Side-chain replacements in a minibinder against a HicB family antitoxin

The target was a bacterial HicB family antitoxin from a type II toxin-antitoxin system, possibly a single domain of the full protein. Its binding site spanned a set of strands, one face of a helix and the neighbouring loops, with a mixture of hydrophobic, polar and acidic side chains.

Target sequence: MKIFTAIVERDSDTKLYVGYVPGFPGAHSQAESLDELQENLREVIEMLLEDEDLAFETEFVGTQQIAIQ

The 92-residue starting binder: MSKIEKEMLEEIEKYYRLIMKSKIWIEGLVSLLKLGNENLVRRIIAINFKTVRRVIEREVKDEKIKERLFKRIEELEEKVFEEAKKEFEAQN

Predicted structure:
Amino acid sequence: MKIFTAIVERDSDTKLYVGYVPGFPGAHSQAESLDELQENLREVIEMLLEDEDLAFETEFVGTQQIAIQ
Amino acid sequence: MSKIEKEMLEEIEKYYRLIMKSKIWIEGLVSLLKLGNENLVRRIIAINFKTVRRVIEREVKDEKIKERLFKRIEELEEKVFEEAKKEFEAQN
Repeated sequence: MKIFTAIVERDSDTKLYVGYVPGFPGAHSQAESLDELQENLREVIEMLLEDEDLAFETEFVGTQQIAIQ
Repeated sequence: MSKIEKEMLEEIEKYYRLIMKSKIWIEGLVSLLKLGNENLVRRIIAINFKTVRRVIEREVKDEKIKERLFKRIEELEEKVFEEAKKEFEAQN
């Protein structure tokens, strides 16, 4: 089993959900719901993993909270 | 044009507009083009219109309206591909 972390945002203009996997070129999609977004991203990731020459550009290591005073 | 056709055209436009304003989206496609993967790029673009295609299949019963809507989606998919290809060529 392989697990990928996607960053998910909601676009303020269209109200669509947008998701992408950091450092994974082409691993991005959009949908009207979080469930549809997850399905769309899974499909894209599966297609990208079929490509033997594809390589991650970066390594995901986590998120950090930055406080501003 | 009918109310349903107008509504679906507006939904299609939302998907196109979101893709075209996303730097991450377009640059990801450019990275795939650098690997020579035009077919993969076209498939990924098609996934990004899949939700609105499903809505059209479900909500639109008139086959002539459906054909026009799907043709519009195909036109916009090609425009996304052309933009990615233009950006790719600008980096040479």

All structures and binding effects described here were predicted by computation, and none was measured in a laboratory.

At the start, the binder's first helix lay against target L16, V18 and Q30, its second covered target P25 and H28, and its third ran along the target helix bearing V44, M47 and L48. Each trial was built on, and compared with, the best design so far, called the working design.

Trial 1 made the replacement K14→L in the first helix, where the lysine had rested against target T14. As a variant of the working design, it was predicted to be about as effective a binder, and it was not kept. Leucine rested on the same threonine, which suggested that this contact needed no positive charge.

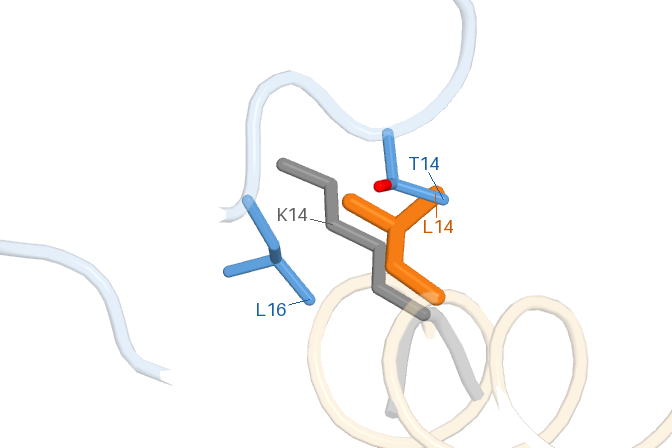
Binder K14→L beside target T14 and L16, with the old side chain in gray, the new one in orange and target residues in blue. Each close-up shows one of several predicted models, with close polar atoms joined by dashes; the description keeps to bonds found in a majority of the models.

Trial 2 tested S31→M in the second helix, where serine touched target P25 and hydrogen-bonded to target E57. Were it adopted, the target would be expected to be held about equally tightly, so serine stayed. Methionine lay against both residues without the hydrogen bond, and binder N48 lost contact with target S29. Extra packing may have offset the lost polar interactions.

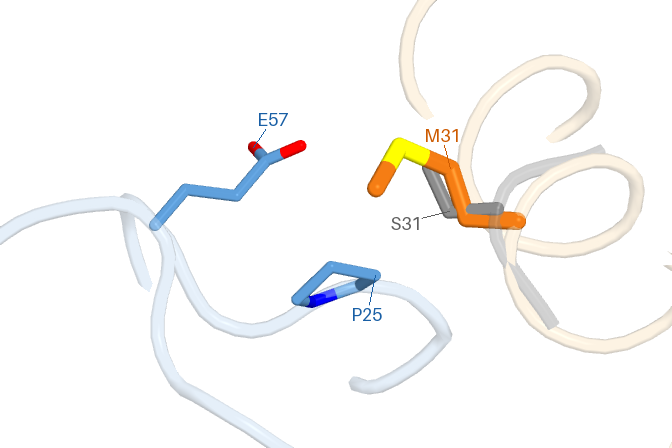
Binder S31→M with target P25 and E57.

Trial 3 introduced G28→S, at a second-helix glycine that only grazed target P25, G26 and H28. What it did in the model, basically, was leave binding as it was, and it was set aside. The serine hydrogen-bonded to the backbone of target G26, and binder L32 and I44 also met that residue. Packing against target Y20 and S29 was lost, however, perhaps cancelling the gain.

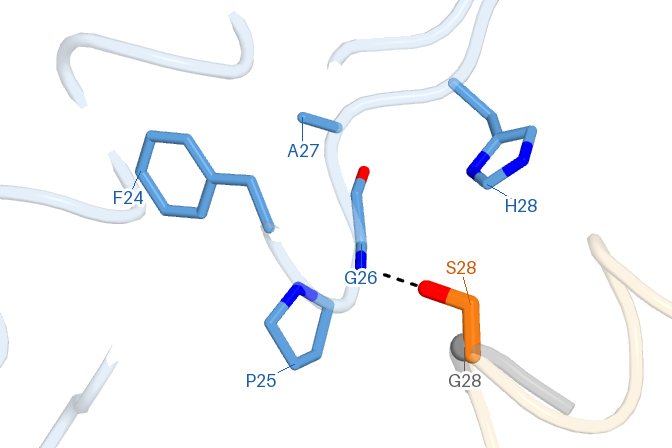
Binder G28→S with target F24, P25, G26, A27 and H28.

In trial 4, K21→M replaced a first-helix lysine that formed a salt bridge with target D11. Binding was expected to be on par with the working design's, and lysine was retained. Methionine found no lasting partner on the target. The bridge apparently contributed little on balance, as is common for charge pairs exposed to water.

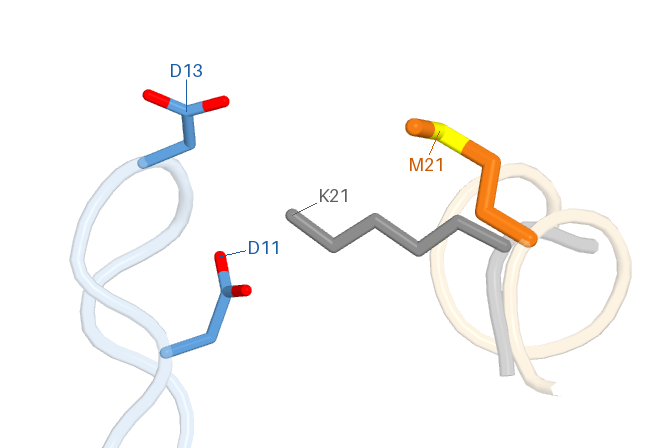
Binder K21→M with target D11 and D13.

Trial 5 made W25→F in the second helix. The tryptophan had lain against target H28 and hydrogen-bonded to it through both side chain and backbone. Swapped into the working design, the replacement boosted predicted binding and was carried forward. Phenylalanine kept the packing without those bonds. Binder N48 left target S29 to hydrogen-bond with target H28, and binder L32 reached target L54. The smaller ring may have let its neighbours settle more favourably while still covering the histidine.

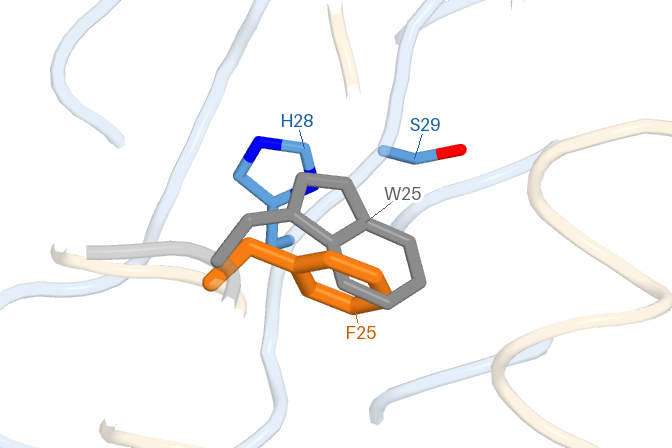
Binder W25→F with target H28 and S29.

Trial 6 combined Y15→F and I44→L. The first-helix tyrosine touched target L16 and Q30, with a backbone hydrogen bond to the latter, and the third-helix isoleucine sat against target V44 and L48. The binder bearing both was predicted to stick about as well as the working design, and neither was kept. Phenylalanine reproduced the tyrosine's contacts, suggesting that the hydroxyl was dispensable. Leucine shifted to target G26, M47 and L48, a patch that seemed to accept either branched hydrophobic shape.

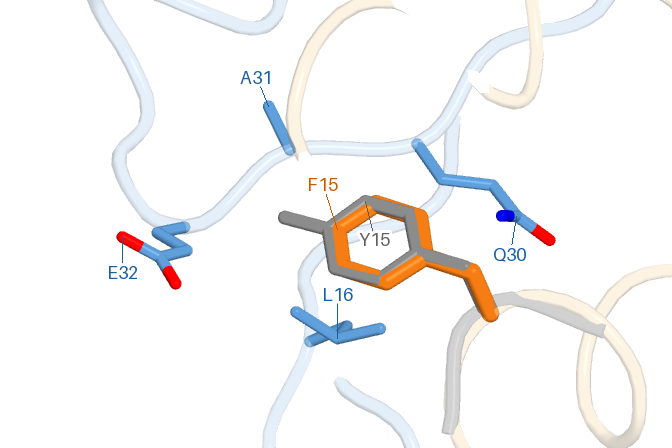
Binder Y15→F with target L16, Q30, A31 and E32.

Trial 7 paired S22→H, in the loop after the first helix, with L35→R in the second helix. The serine had only brushed target H28, and the leucine target L54. This variant was computed to be a stronger binder and became the working design. Histidine settled against target V18 and arginine formed a salt bridge with target D51, although hydrogen bonds to target E57 and H28 were lost elsewhere. Both marginal positions had gained a partner, and this trial alone could not say which mattered.

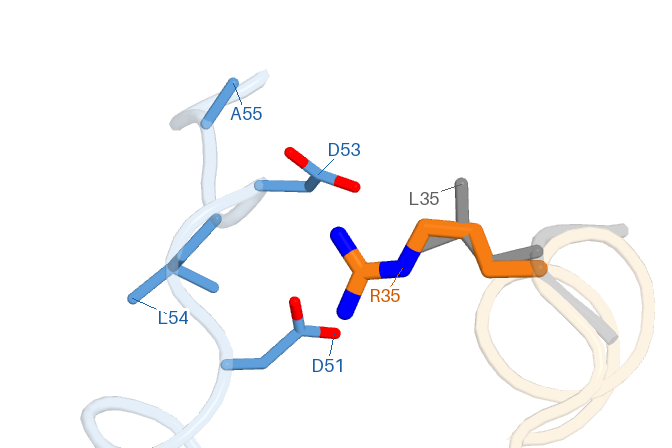
Binder L35→R with target D51, D53, L54 and A55.

Trial 8 tested L18→R in the first helix, where leucine nestled among target D11, L16 and Q30. Were it adopted, the model indicated, the target would be held more weakly, so leucine stayed. Arginine formed a salt bridge with target D11 and touched target V18 and Q30, but left target L16. Binder I19, T51 and R58 also lost their respective contacts with target Q30, A31 and E32. The long side chain probably fitted poorly, disturbing more than its new bridge repaid.

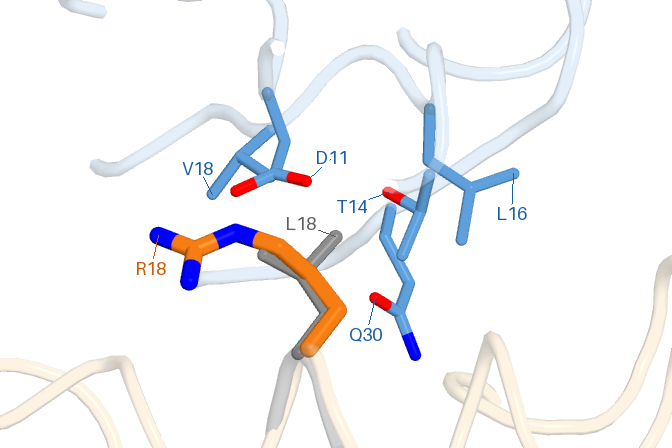
Binder L18→R with target D11, T14, L16, V18 and Q30.

Trial 9 made V55→K in the third helix, where valine scarcely reached target E32. Its effect, basically, was to boost predicted binding, and it joined the working design. Lysine formed a salt bridge with that glutamate, while binder R58 gave up its own. Position 55 may have been the better place from which to pair with this charge, to which valine had offered little.

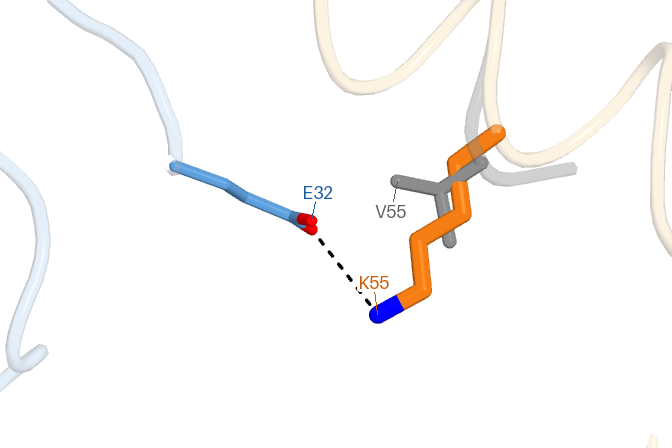
Binder V55→K with target E32.

Trial 10 tested the reversion H22→S, at a loop histidine that by then touched target V18 and Y20. For this variant, expected binding was on par with the working design's, and histidine remained. Serine merely skimmed target H28. Since the histidine's packing could be given up so cheaply, the gain in trial 7 probably came mainly from binder R35.

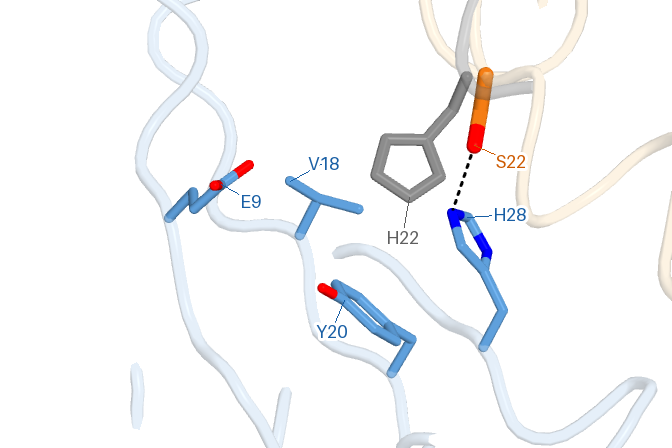
Binder H22→S with target E9, V18, Y20 and H28.

Trial 11 introduced N37→K in the loop between the second and third helices, where asparagine made only glancing contact with target D51. Placed in the working design, it strengthened modelled binding and was kept. Lysine lay against target D51 and L54 and formed salt bridges with target D51 and D53, while binder R43 lost its bridge to target E50. A longer, positively charged side chain seemed well suited to this acidic loop, offering both reach and complementary charge.

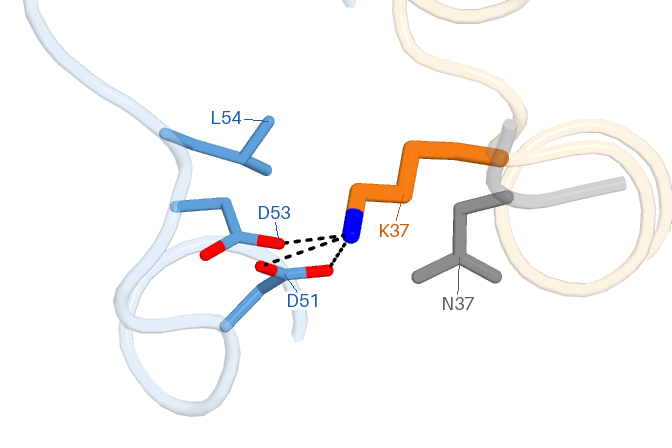
Binder N37→K with target D51, D53 and L54.

Trial 12 made E11→D in the binder's first helix, where the glutamate sat near the like charge of target E32. The binder bearing it was predicted to stick about as well as the working design, which stayed unchanged. The aspartate remained close to target E32, so shortening the side chain presumably left any repulsion in place.

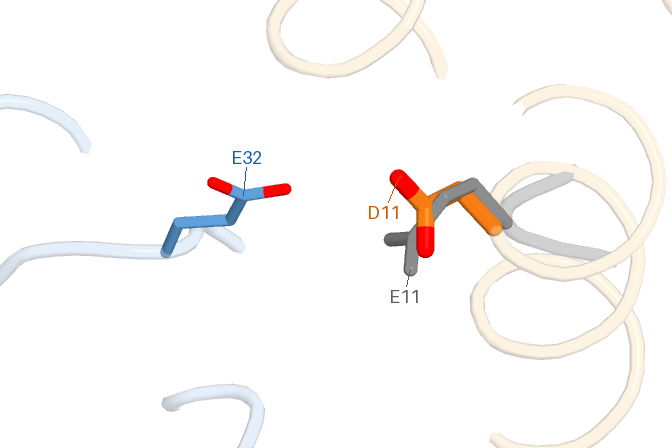
Binder E11→D with target E32.

Trial 13 tested L40→Q in the third helix, where leucine leaned on target M47 and L48. This variant was computed to be a similarly effective binder and was not carried forward. Glutamine kept the contact with target M47, lost target L48 and hydrogen-bonded to target D51, while binder R43 regained its bridge to target E50. The position appeared to straddle hydrophobic and acidic surface, where either chemistry could serve.

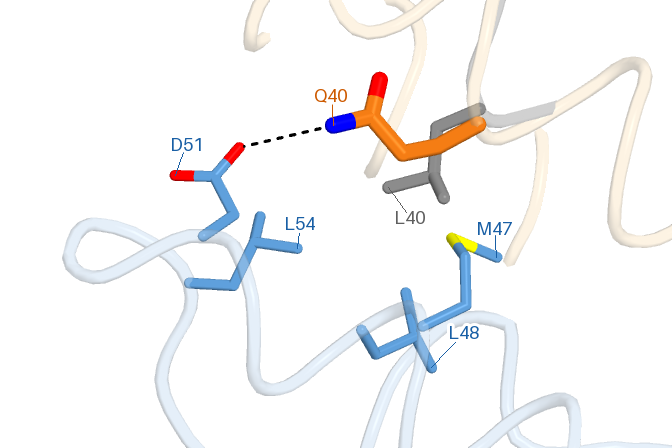
Binder L40→Q with target M47, L48, D51 and L54.

Trial 14 combined K14→R and R35→F. The first-helix lysine touched target T14, while the second-helix arginine now lay against target L54 and hydrogen-bonded to the backbone of target D53. With both adopted, the target would be held more weakly by prediction, and the pair was dropped. Binder R14 hydrogen-bonded to the backbone of target T14, touched target L16 and bridged to target E32. Binder F35 retained only the contact with target L54, and hydrogen bonds to target E57 and H28 disappeared elsewhere. Removing a positive charge beside the acidic loop was a plausible cause, though neither replacement was tested alone.

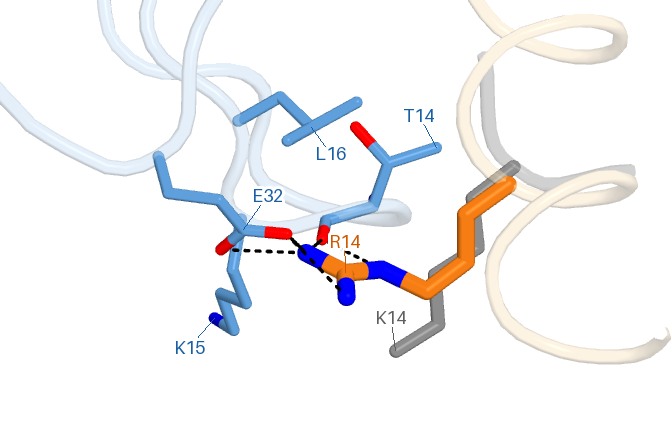
Binder K14→R with target T14, K15, L16 and E32.

Trial 15 paired L18→T with T51→S. The first-helix leucine contacted target D11, L16 and Q30, and the third-helix threonine touched target A31 and E32 and hydrogen-bonded to target N40. What the pair did, basically, was boost predicted binding, and both entered the working design. Binder T18 hydrogen-bonded to target T14 and still touched target Q30, while binder S51 kept its contacts with target A31 and N40. Binder H22 gained a hydrogen bond to target D11, as did the backbone of binder F25 to target H28, though some other contacts lapsed. Smaller side chains may have allowed better seating, but the credit could not be divided between them.

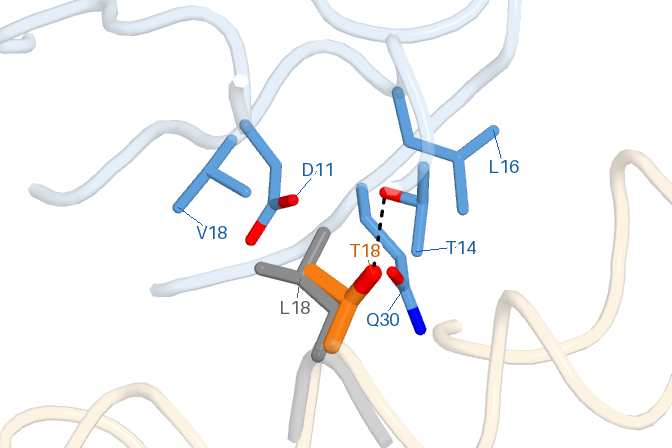
Binder L18→T with target D11, T14, L16, V18 and Q30.

Trial 16 made K55→H, at the third-helix lysine that bridged to target E32. Binding was expected to be roughly level with the working design's, and lysine stayed. Histidine hydrogen-bonded to the same glutamate, while binder S51 switched from target N40 to E36 and binder R54 bridged to target E36 as well. A polar partner for target E32 may have been enough, even without a full charge.

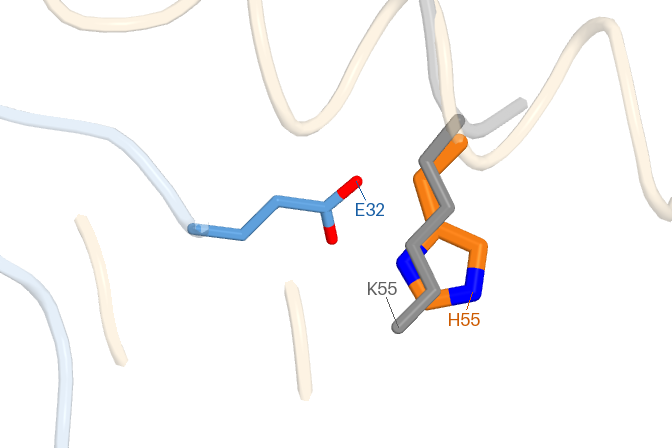
Binder K55→H with target E32.

Trial 17 tested R17→N in the first helix, where arginine formed a salt bridge with target D13 and rested on target T14. Swapped into the working design, it did not appreciably alter predicted binding and was not retained. Asparagine made no persistent contact, but binder K21 picked up a bridge to target D13, which may have compensated.

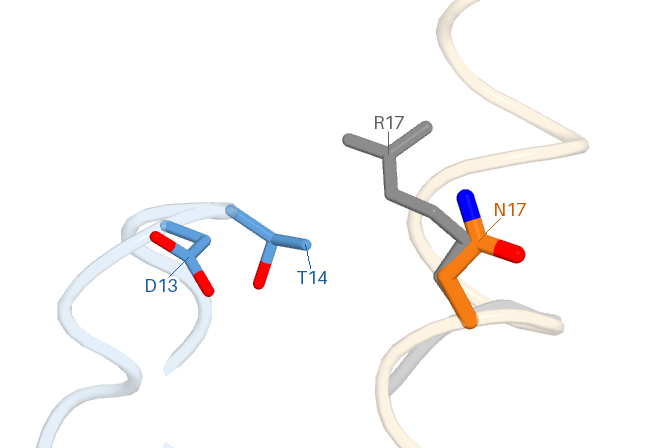
Binder R17→N with target D13 and T14.

Trial 18 introduced R43→M in the third helix, where arginine lay against target M47. The binder bearing it stuck about as well as the working design in the model, so arginine remained. Methionine covered the same residue, suggesting that this contact depended on the nonpolar length of the side chain more than on its charge.

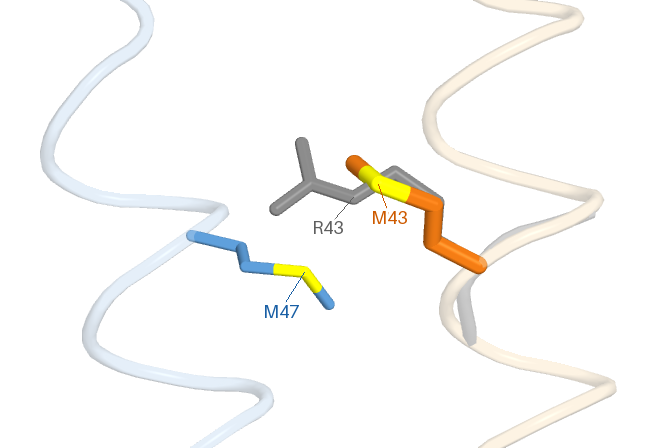
Binder R43→M with target M47.

The best design overall was the one from trial 15, carrying L18→T, S22→H, W25→F, L35→R, N37→K, T51→S and V55→K. It was predicted to bind far better than the starting design, and its interface was modelled with confidence.

Final sequence: MSKIEKEMLEEIEKYYRTIMKHKIFIEGLVSLLKRGKENLVRRIIAINFKSVRRKIEREVKDEKIKERLFKRIEELEEKVFEEAKKEFEAQN

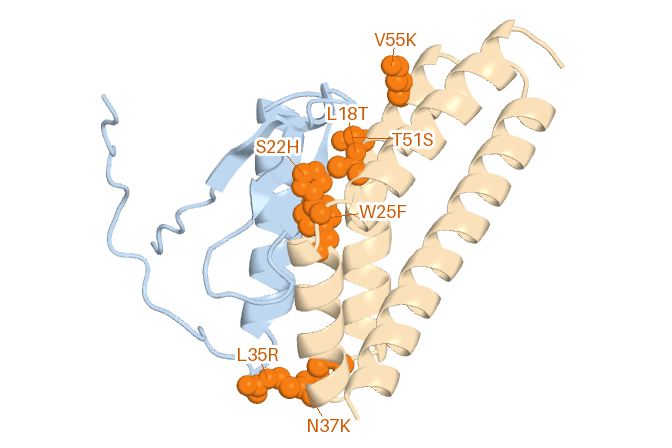
The whole final complex, with the target in pale blue, the binder in pale orange and the side chains that differ from the start as orange spheres.

Taken together, the predictions favoured a hydrophobic centre flanked by well-placed positive charges. Binder F25 and L29 covered target H28, with phenylalanine preferred to tryptophan at 25. Binder L32, L40, I44 and I47 covered the target helix around V44, M47 and L48, although glutamine was tolerated at 40, and an aromatic ring at binder position 15 lay on target L16 and Q30. At the edges, the models favoured lysine at binder position 37 and probably arginine at 35, facing target D51 and D53, and lysine or histidine at 55, facing target E32. They also favoured small hydroxyl-bearing side chains at binder positions 18 and 51, taken as a pair.

Predicted binding was largely indifferent to removing the charge at any one of binder positions 14, 17, 21 and 43, so the placement of a charge seemed to matter more than its mere presence. The changes to avoid, by these predictions, were arginine at binder position 18 and the combination of arginine at 14 with phenylalanine at 35, both of which fared worse despite making a new salt bridge.